# Side-chain replacements in a nanobody against the MPN domain of SZO_09140

The target is the MPN domain of the UPF0758 protein SZO_09140 from Streptococcus equi subsp. zooepidemicus.

Target sequence: PVLSSAQVAEKMMIELGDKQQEHLVAIYLDSQNKIIEEKTIFIGTVRKSIAEPREILYYACKNMATSLIVVHNHPSGLTKPSANDYHFTEKIKRSCDYLGLICLDHIIVSKHGYYSFREKSDL

Starting nanobody, numbered sequentially along the chain: QVQLVESGGGLVQAGGSLRLSCAASGFTSIPPLMGWYRQAPGKQRELVAAIFKDGDPIYADFVEGRFTISRGNAKNTVYLQMNSLSVEDTAVYYCATRKRISPNRAIAYWGQGTQVTVSS

The predicted pose of the binder on its target:
């Protein structure tokens, strides 16, 4: 089971940190915080504002997940959230709240570090 | 407190139709997202359809336009209209929803299931 944002961040730094394109990944969890599925939602230079919350929520329904974590990498190596990252986070959190799901965190990773919205009280 | 009660299952010939119903209780407002799932013997439970609070639906690819999910007038009831049934649709059909119980926790609730059997 997932116990902390750092645990997920360390795993995802390994999986995404060296990617040359932005990857947006949704991690779906059950009521016991066990990961049911890691789903790559989007790959490429298109900003996350185009990745519709509906697609992220579709896979939550498919898995009957009760919570999710969204993760993406910054190929630049910088983990500071952009304005678009804040807007995306708010949009996903509101969508989850509306549907009775828990958005546990949004984590930005790079090769050398991470930013967790939850850890920074931004979620 | 949350209860989901399914009805409408049964035996039907291939090509036939059935309408499943799910009534939810234990909510103070309209349940935000309700879904139908099915499980055939030896297979994993899979999404069939779900409906958002506002009435927008989601369907699994295998539905291929044959099923329609809808909410009843009171919106605490959902229906699954199943047309053009085939033997491959034989399964126990479950209604499910989620309820947030704290800022950090949600619980999944499942009905007991209703059997759908399609004979050739």
């Amino acid at each position: 089971p997932v116990l902390s944002s750092a645990q997920v961040a360390e795993k995802m730094m390994i999986e995404l940190g060296d990617k040359q394109q932005e990857h947006l990944v949704a991690i779906y969890l059950d009521s016991q915080n066990k990961i049911i599925e890691e789903k790559t939602i989007f790959i490429g230079t298109v900003r996350k504002s185009i990745a519709e919350p509906r697609e992220i929520l579709y896979y939550a329904c498919k898995n009957m997940a009760t919570s999710l974590i969204v993760v993406h990498n910054h190929p630049s190596g910088l983990t500071k959230p952009s304005a678009n990252d804040y807007h995306f986070t708010e949009k996903i959190k509101r969508s989850c709240d509306y549907l009775g799901l828990i958005c546990l965190d949004h984590i930005i990773v790079s090769k050398h570090g991470y930013y967790s919205f939850r850890e920074k009280s931004d979620l | 407190q949350v209860q989901l009660v399914e009805s409408g299952g049964g035996l039907v010939q291939a090509g036939g139709s059935l309408r499943l119903s799910c009534a939810a209780s234990g909510f103070t407002s309209i349940p935000p997202l309700m879904g139908w799932y099915r499980q055939a013997p030896g297979k994993q439970r899979e999404l069939v359809a779900a409906i958002f609070k506002d009435g927008d639906p989601i369907y699994a690819d295998f539905v291929e336009g044959r099923f329609t999910i809808s909410r009843g007038n009171a919106k605490n009831t959902v229906y699954l209209q199943m047309n053009s049934l085939s033997v491959e649709d034989t399964a126990v059909y479950y209604c499910a929803t989620r309820k947030r119980i704290s800022p950090n926790r949600a619980i999944a609730y499942w009905g007991q299931g209703t059997q759908v059997t399609v004979s050739s």

All structures and binding outcomes described here come from computation rather than experiment.

## 1. R98D

The starting nanobody is the first template, the design against which a mutant is compared. Its Arg98, in CDR3, hydrogen-bonds to the backbone of target Ala60 and Ala65 and lies against Met64 and Leu101. With aspartate, predicted binding is greatly reduced, and no reliable pose emerges. A short acidic side chain presumably cannot replace arginine as a donor to backbone carbonyls.

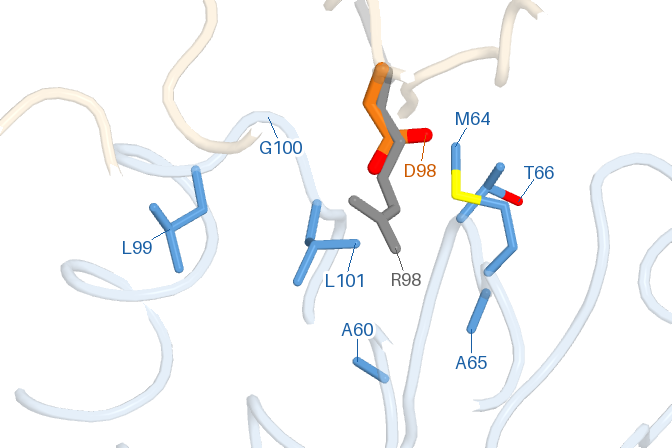
R98D overlaid on the template pose near target Ala60, Met64 and Ala65, with the old side chain gray, the new orange and target residues blue. Here and below, any dashes link polar atoms that lie close in one sampled model; the text follows the consensus of the predictions, so the two can differ.

## 2. R100F+N104Y

In CDR3, Arg100 forms a salt bridge with target Asp97 and contacts Gly100 and Ile102, while binder Asn104 grazes target Ile102 and Leu104. The mutant ranks far worse and cannot be placed confidently. Losing the salt bridge is a plausible cause, although the replacements are not separated.

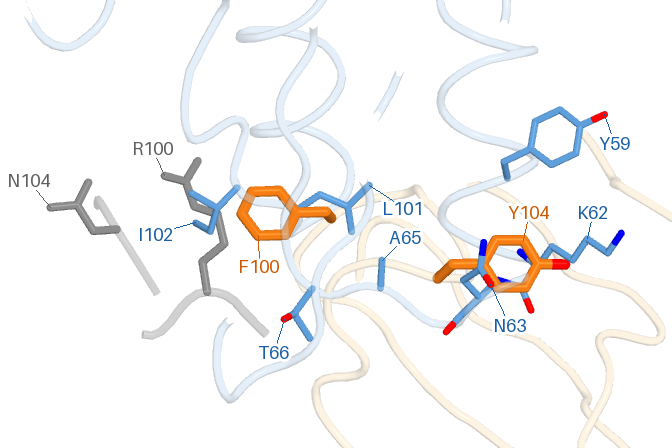
R100F+N104Y overlaid on the template pose, with target Lys62, Thr66 and Ile102.

## 3. R98E+N104I

Glutamate replaces the binder's backbone-binding Arg98, and isoleucine its peripheral Asn104. Predicted binding falls sharply, leaving no credible pose. The resemblance to mutant 1 suggests that an acid at position 98 could account for this.

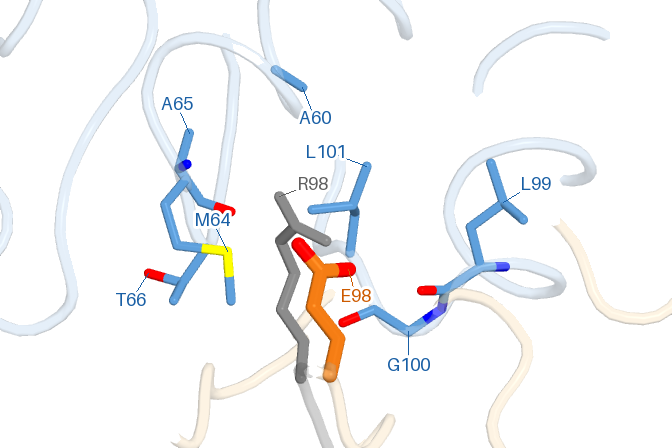
R98E overlaid on the template pose, with target Ala60, Met64 and Ala65.

## 4. F52S+N104D

Phe52 in CDR2 rests on target Leu99, and binder Asn104 skims target Ile102 and Leu104. This pair ranks better and becomes the template. Ser52 only brushes target Tyr98 and Leu99, and Asp104 remains peripheral. Binder Pro32 gains target Gly100 and binder Asp54 gains target Tyr98, while binder Leu33 leaves target Cys61. Removing the ring may let the loops settle differently, but neither replacement can be credited alone.

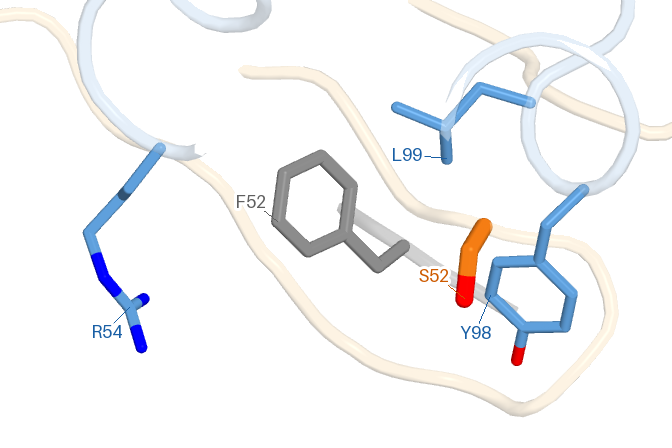
F52S beside target Arg54, Tyr98 and Leu99.

## 5. S52Y+A106H

Binder Ser52 lightly touches target Tyr98 and Leu99, and Ala106 in CDR3 sits against target Ile102. Enlarging both greatly reduces predicted binding, with no dependable pose. Crowding at either site is possible.

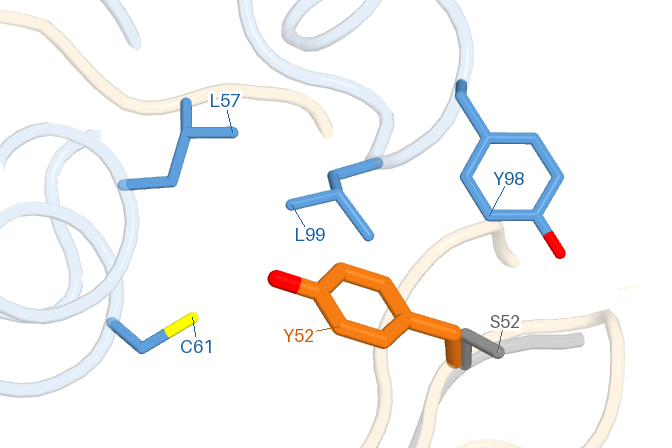
S52Y overlaid on the template pose, with target Cys61, Tyr98 and Leu99.

## 6. R98K+S102G

Binder Arg98 now touches target Thr66 as well as its earlier partners, while Ser102 in CDR3 scarcely reaches target Ile102. The mutant ranks worse. Lys98 keeps the hydrogen bond to target Ala65 but loses Ala60 and Leu101, and binder Ala108 loses its backbone bond to target Ser31. Positive charge alone seems insufficient, though the glycine may also contribute.

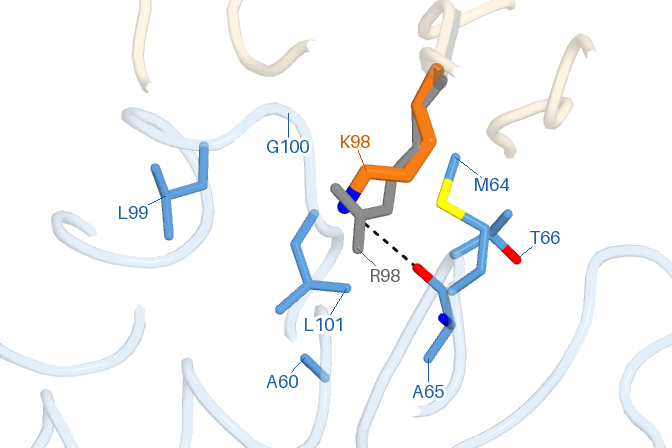
R98K among target Ala60, Met64, Ala65 and Thr66.

## 7. S52N+R100N

Asparagine replaces both the binder's lightly engaged Ser52 and its Arg100, the partner of target Asp97. The result ranks far worse and lacks a trustworthy pose. A short neutral amide cannot preserve the salt bridge, which may explain the loss, but position 52 cannot be excluded.

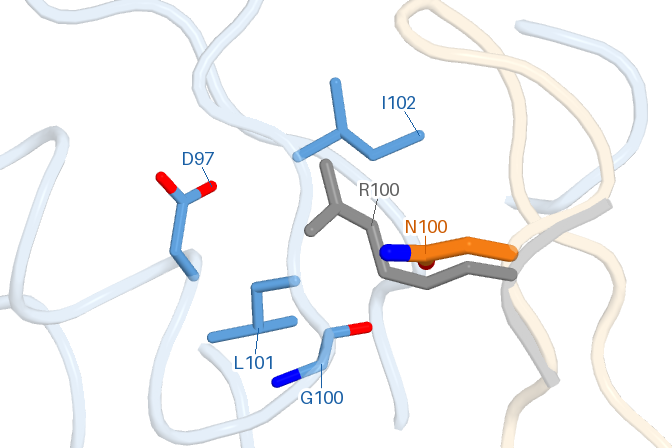
R100N near target Asp97, Gly100 and Ile102.

## 8. S52R+R98D

Binder Ser52, beside target Tyr98, becomes arginine, while binder Arg98, bonded to the target backbone, becomes aspartate. Predicted binding is severely reduced, and no convincing complex forms. R98D did this alone in mutant 1, so little can be inferred about Arg52.

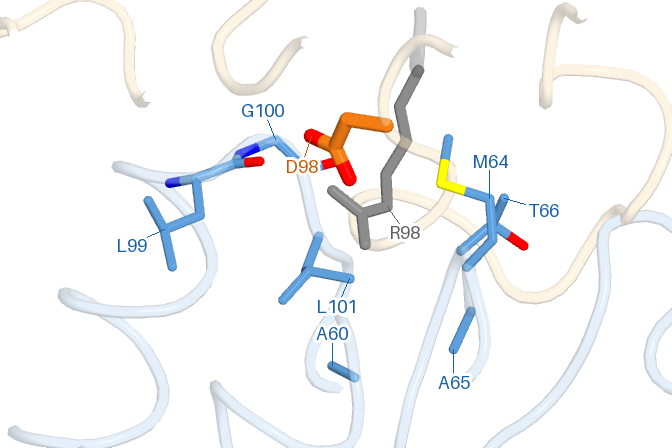
R98D overlaid on the template pose, with target Ala60, Ala65 and Leu101.

## 9. A106S

Binder Ala106, against target Ile102, gains a hydroxyl. Predicted binding is essentially unchanged, and the template keeps alanine. Ser106 adds contact with target Thr66 and a hydrogen bond to the backbone of target Gly100, which binder Arg100 no longer touches. These changes may offset one another.

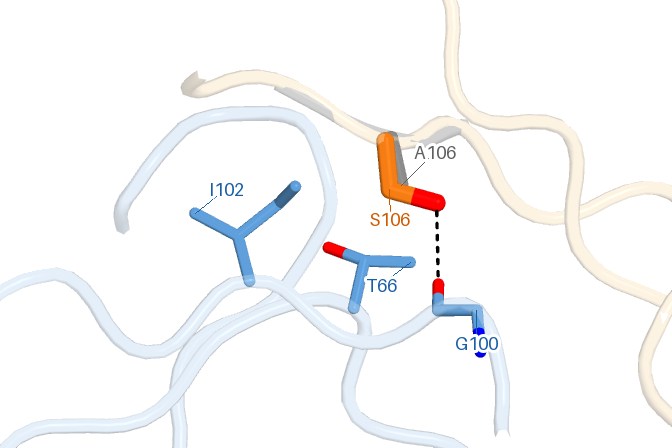
A106S with target Thr66, Gly100 and Ile102.

## 10. R98V+A106L

Branched hydrophobic residues replace binder Arg98, the donor to target Ala60 and Ala65, and binder Ala106, the neighbour of target Ile102. This mutant ranks worse. It adopts a different pose, with Val98 on target Glu10 and Ile14, and Leu106 on target Met13 and Tyr114, its backbone bonded to that of His112. Losing the arginine anchor may disfavor the original site, although the leucine could share responsibility.

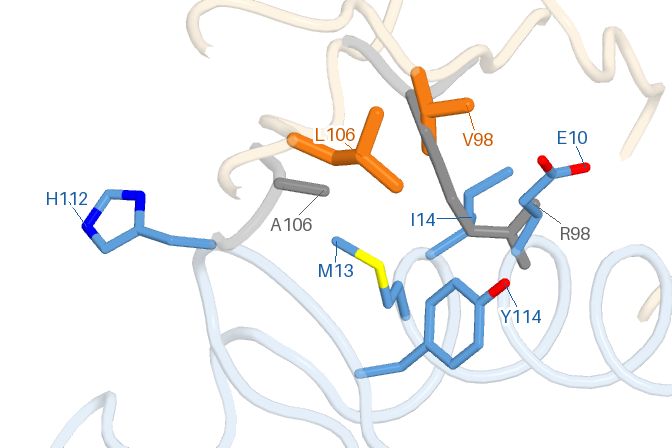
R98V+A106L with the template overlaid on the new pose, near target Glu10, Met13, Ile14, His112 and Tyr114.

## 11. R98F

Phenylalanine replaces binder Arg98, which combines backbone hydrogen bonds with packing against target Met64, Thr66 and Leu101. Predicted binding is reduced. The ring preserves that packing but makes no hydrogen bonds, and the bond from binder Ala108 to target Ser31 disappears. Filling the site apparently supplies only part of what arginine offers.

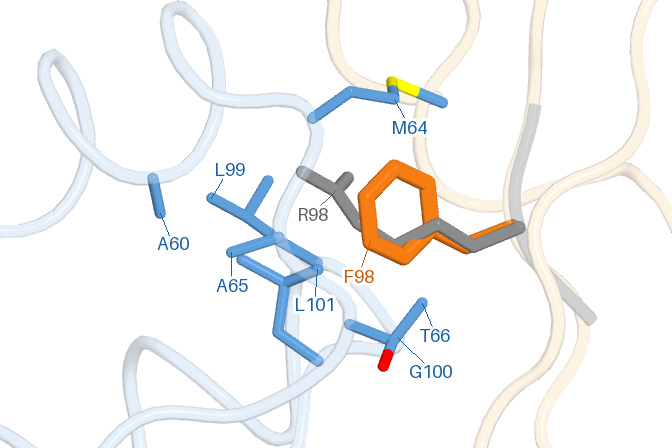
R98F among target Met64, Ala65, Thr66 and Leu101.

## 12. S102V

Binder Ser102, in marginal contact with target Ile102, becomes valine. The mutant ranks far worse, without a reliable pose. The contacts do not explain this; a β-branched residue might disturb the shape of CDR3.

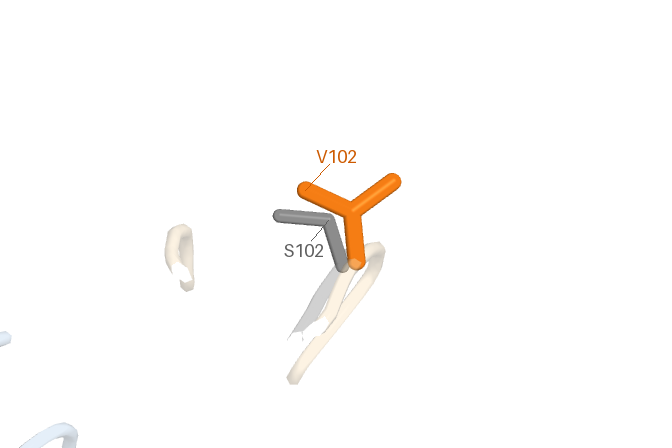
S102V, with no target residue close enough to be drawn.

## 13. A96R

Ala96, at the base of CDR3, lies against target Met64. Arginine here greatly reduces predicted binding and leaves the placement uncertain. Binder Tyr37, Arg98 and Trp110 also surround that methionine, so there is probably little room for a long charged side chain.

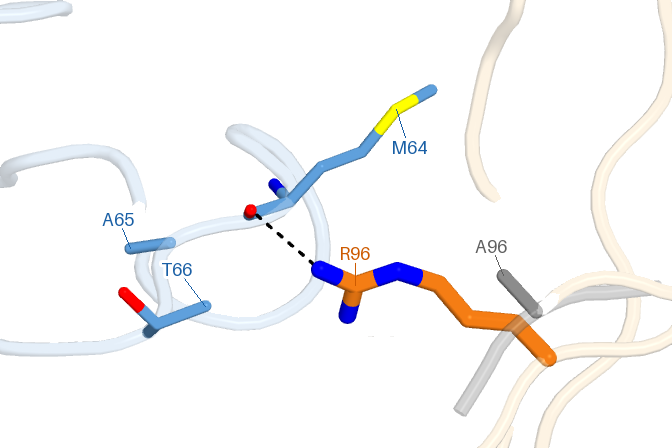
A96R near target Met64, Ala65 and Thr66.

## 14. I58L

Ile58 in CDR2, touching Tyr58 on a target helix, becomes leucine. Predicted binding is improved, and the replacement is carried forward. Leu58 retains the tyrosine contact and also reaches target Cys61, suggesting that moving the branch point fits the helical surface more closely.

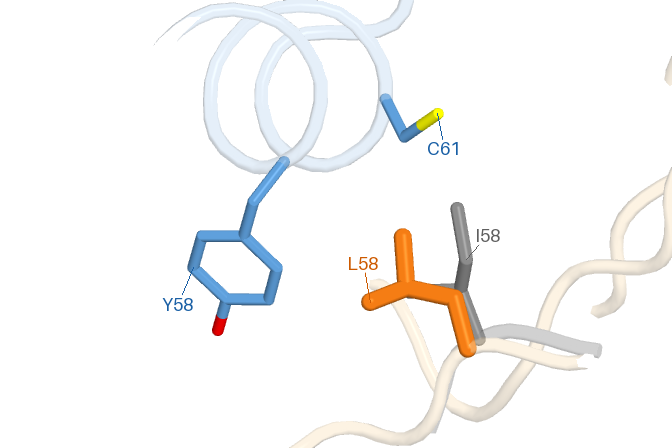
I58L beside target Tyr58 and Cys61.

## 15. P32R

Arginine replaces Pro32 in CDR1, which contacts target Leu99 and Gly100. The mutant ranks better and becomes the template. Arg32 keeps those contacts, adds target Tyr98 and hydrogen-bonds to the backbone of target Asp97, while binder Ser52 gains a hydrogen bond to target Tyr98. A long donor probably suits the exposed carbonyls at this helix end.

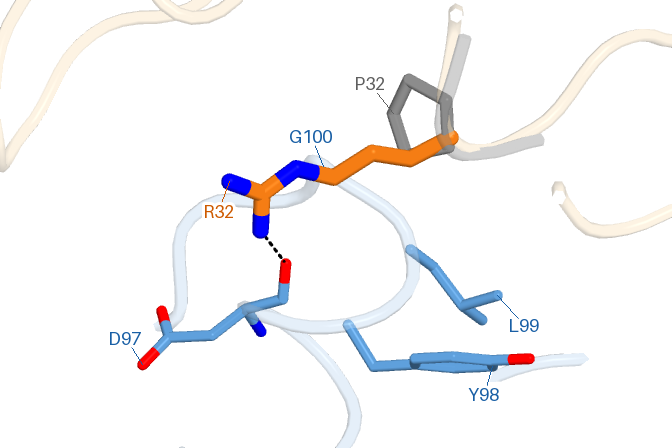
P32R with target Asp97, Tyr98, Leu99 and Gly100.

## 16. R100Y

Binder Arg100 pairs with target Asp97 and contacts Gly100 and Ile102, but also lies near the like charge of target Lys93. With tyrosine, the design ranks far worse and has no credible pose. This single replacement supports the inference from mutants 2 and 7 that the salt bridge matters, apparently outweighing the nearby repulsion.

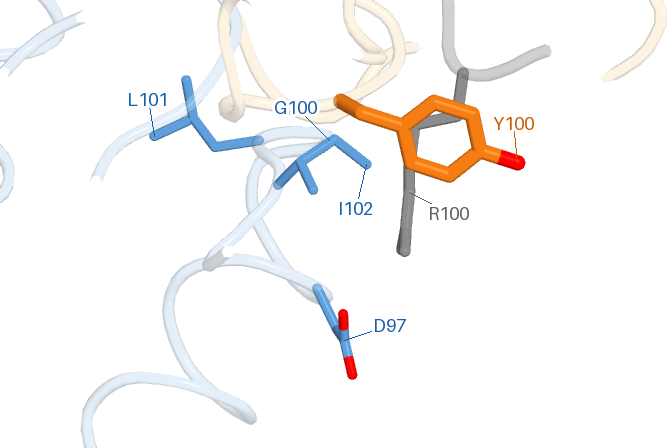
R100Y overlaid on the template pose, with target Asp97, Gly100 and Ile102.

## The final design and the target's preferences

The best design is mutant 15, carrying P32R+F52S+I58L+N104D. It ranks far better than the start, and its interface is predicted with moderate confidence.

Final sequence: QVQLVESGGGLVQAGGSLRLSCAASGFTSIPRLMGWYRQAPGKQRELVAAISKDGDPLYADFVEGRFTISRGNAKNTVYLQMNSLSVEDTAVYYCATRKRISPDRAIAYWGQGTQVTVSS

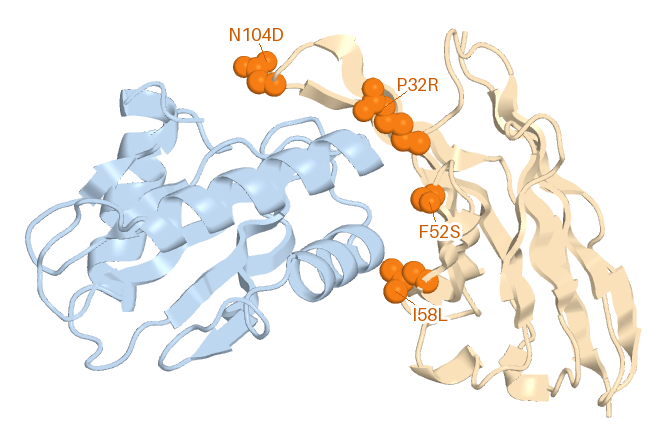
The final complex, with the target pale blue, the binder pale orange and side chains that differ from the start as orange spheres.

The predictions favor arginine at three binder positions: 98 and 32 to hydrogen-bond to the target backbone, and 100 to pair with target Asp97. They also favor leucine at binder position 58, against target Tyr58 and Cys61, and a small residue at 96, against target Met64. Framework Tyr37, Leu47 and Trp110 complete that patch but are untested. Binder Ser52 and Asp104 are supported only as a pair; in the final model, the first hydrogen-bonds to target Tyr98 and the second forms a salt bridge with target Arg118.

In the binder, the predictions argue against replacing Arg98, especially with an acid, and against removing the charge at 100, placing arginine at 96 or introducing valine at 102.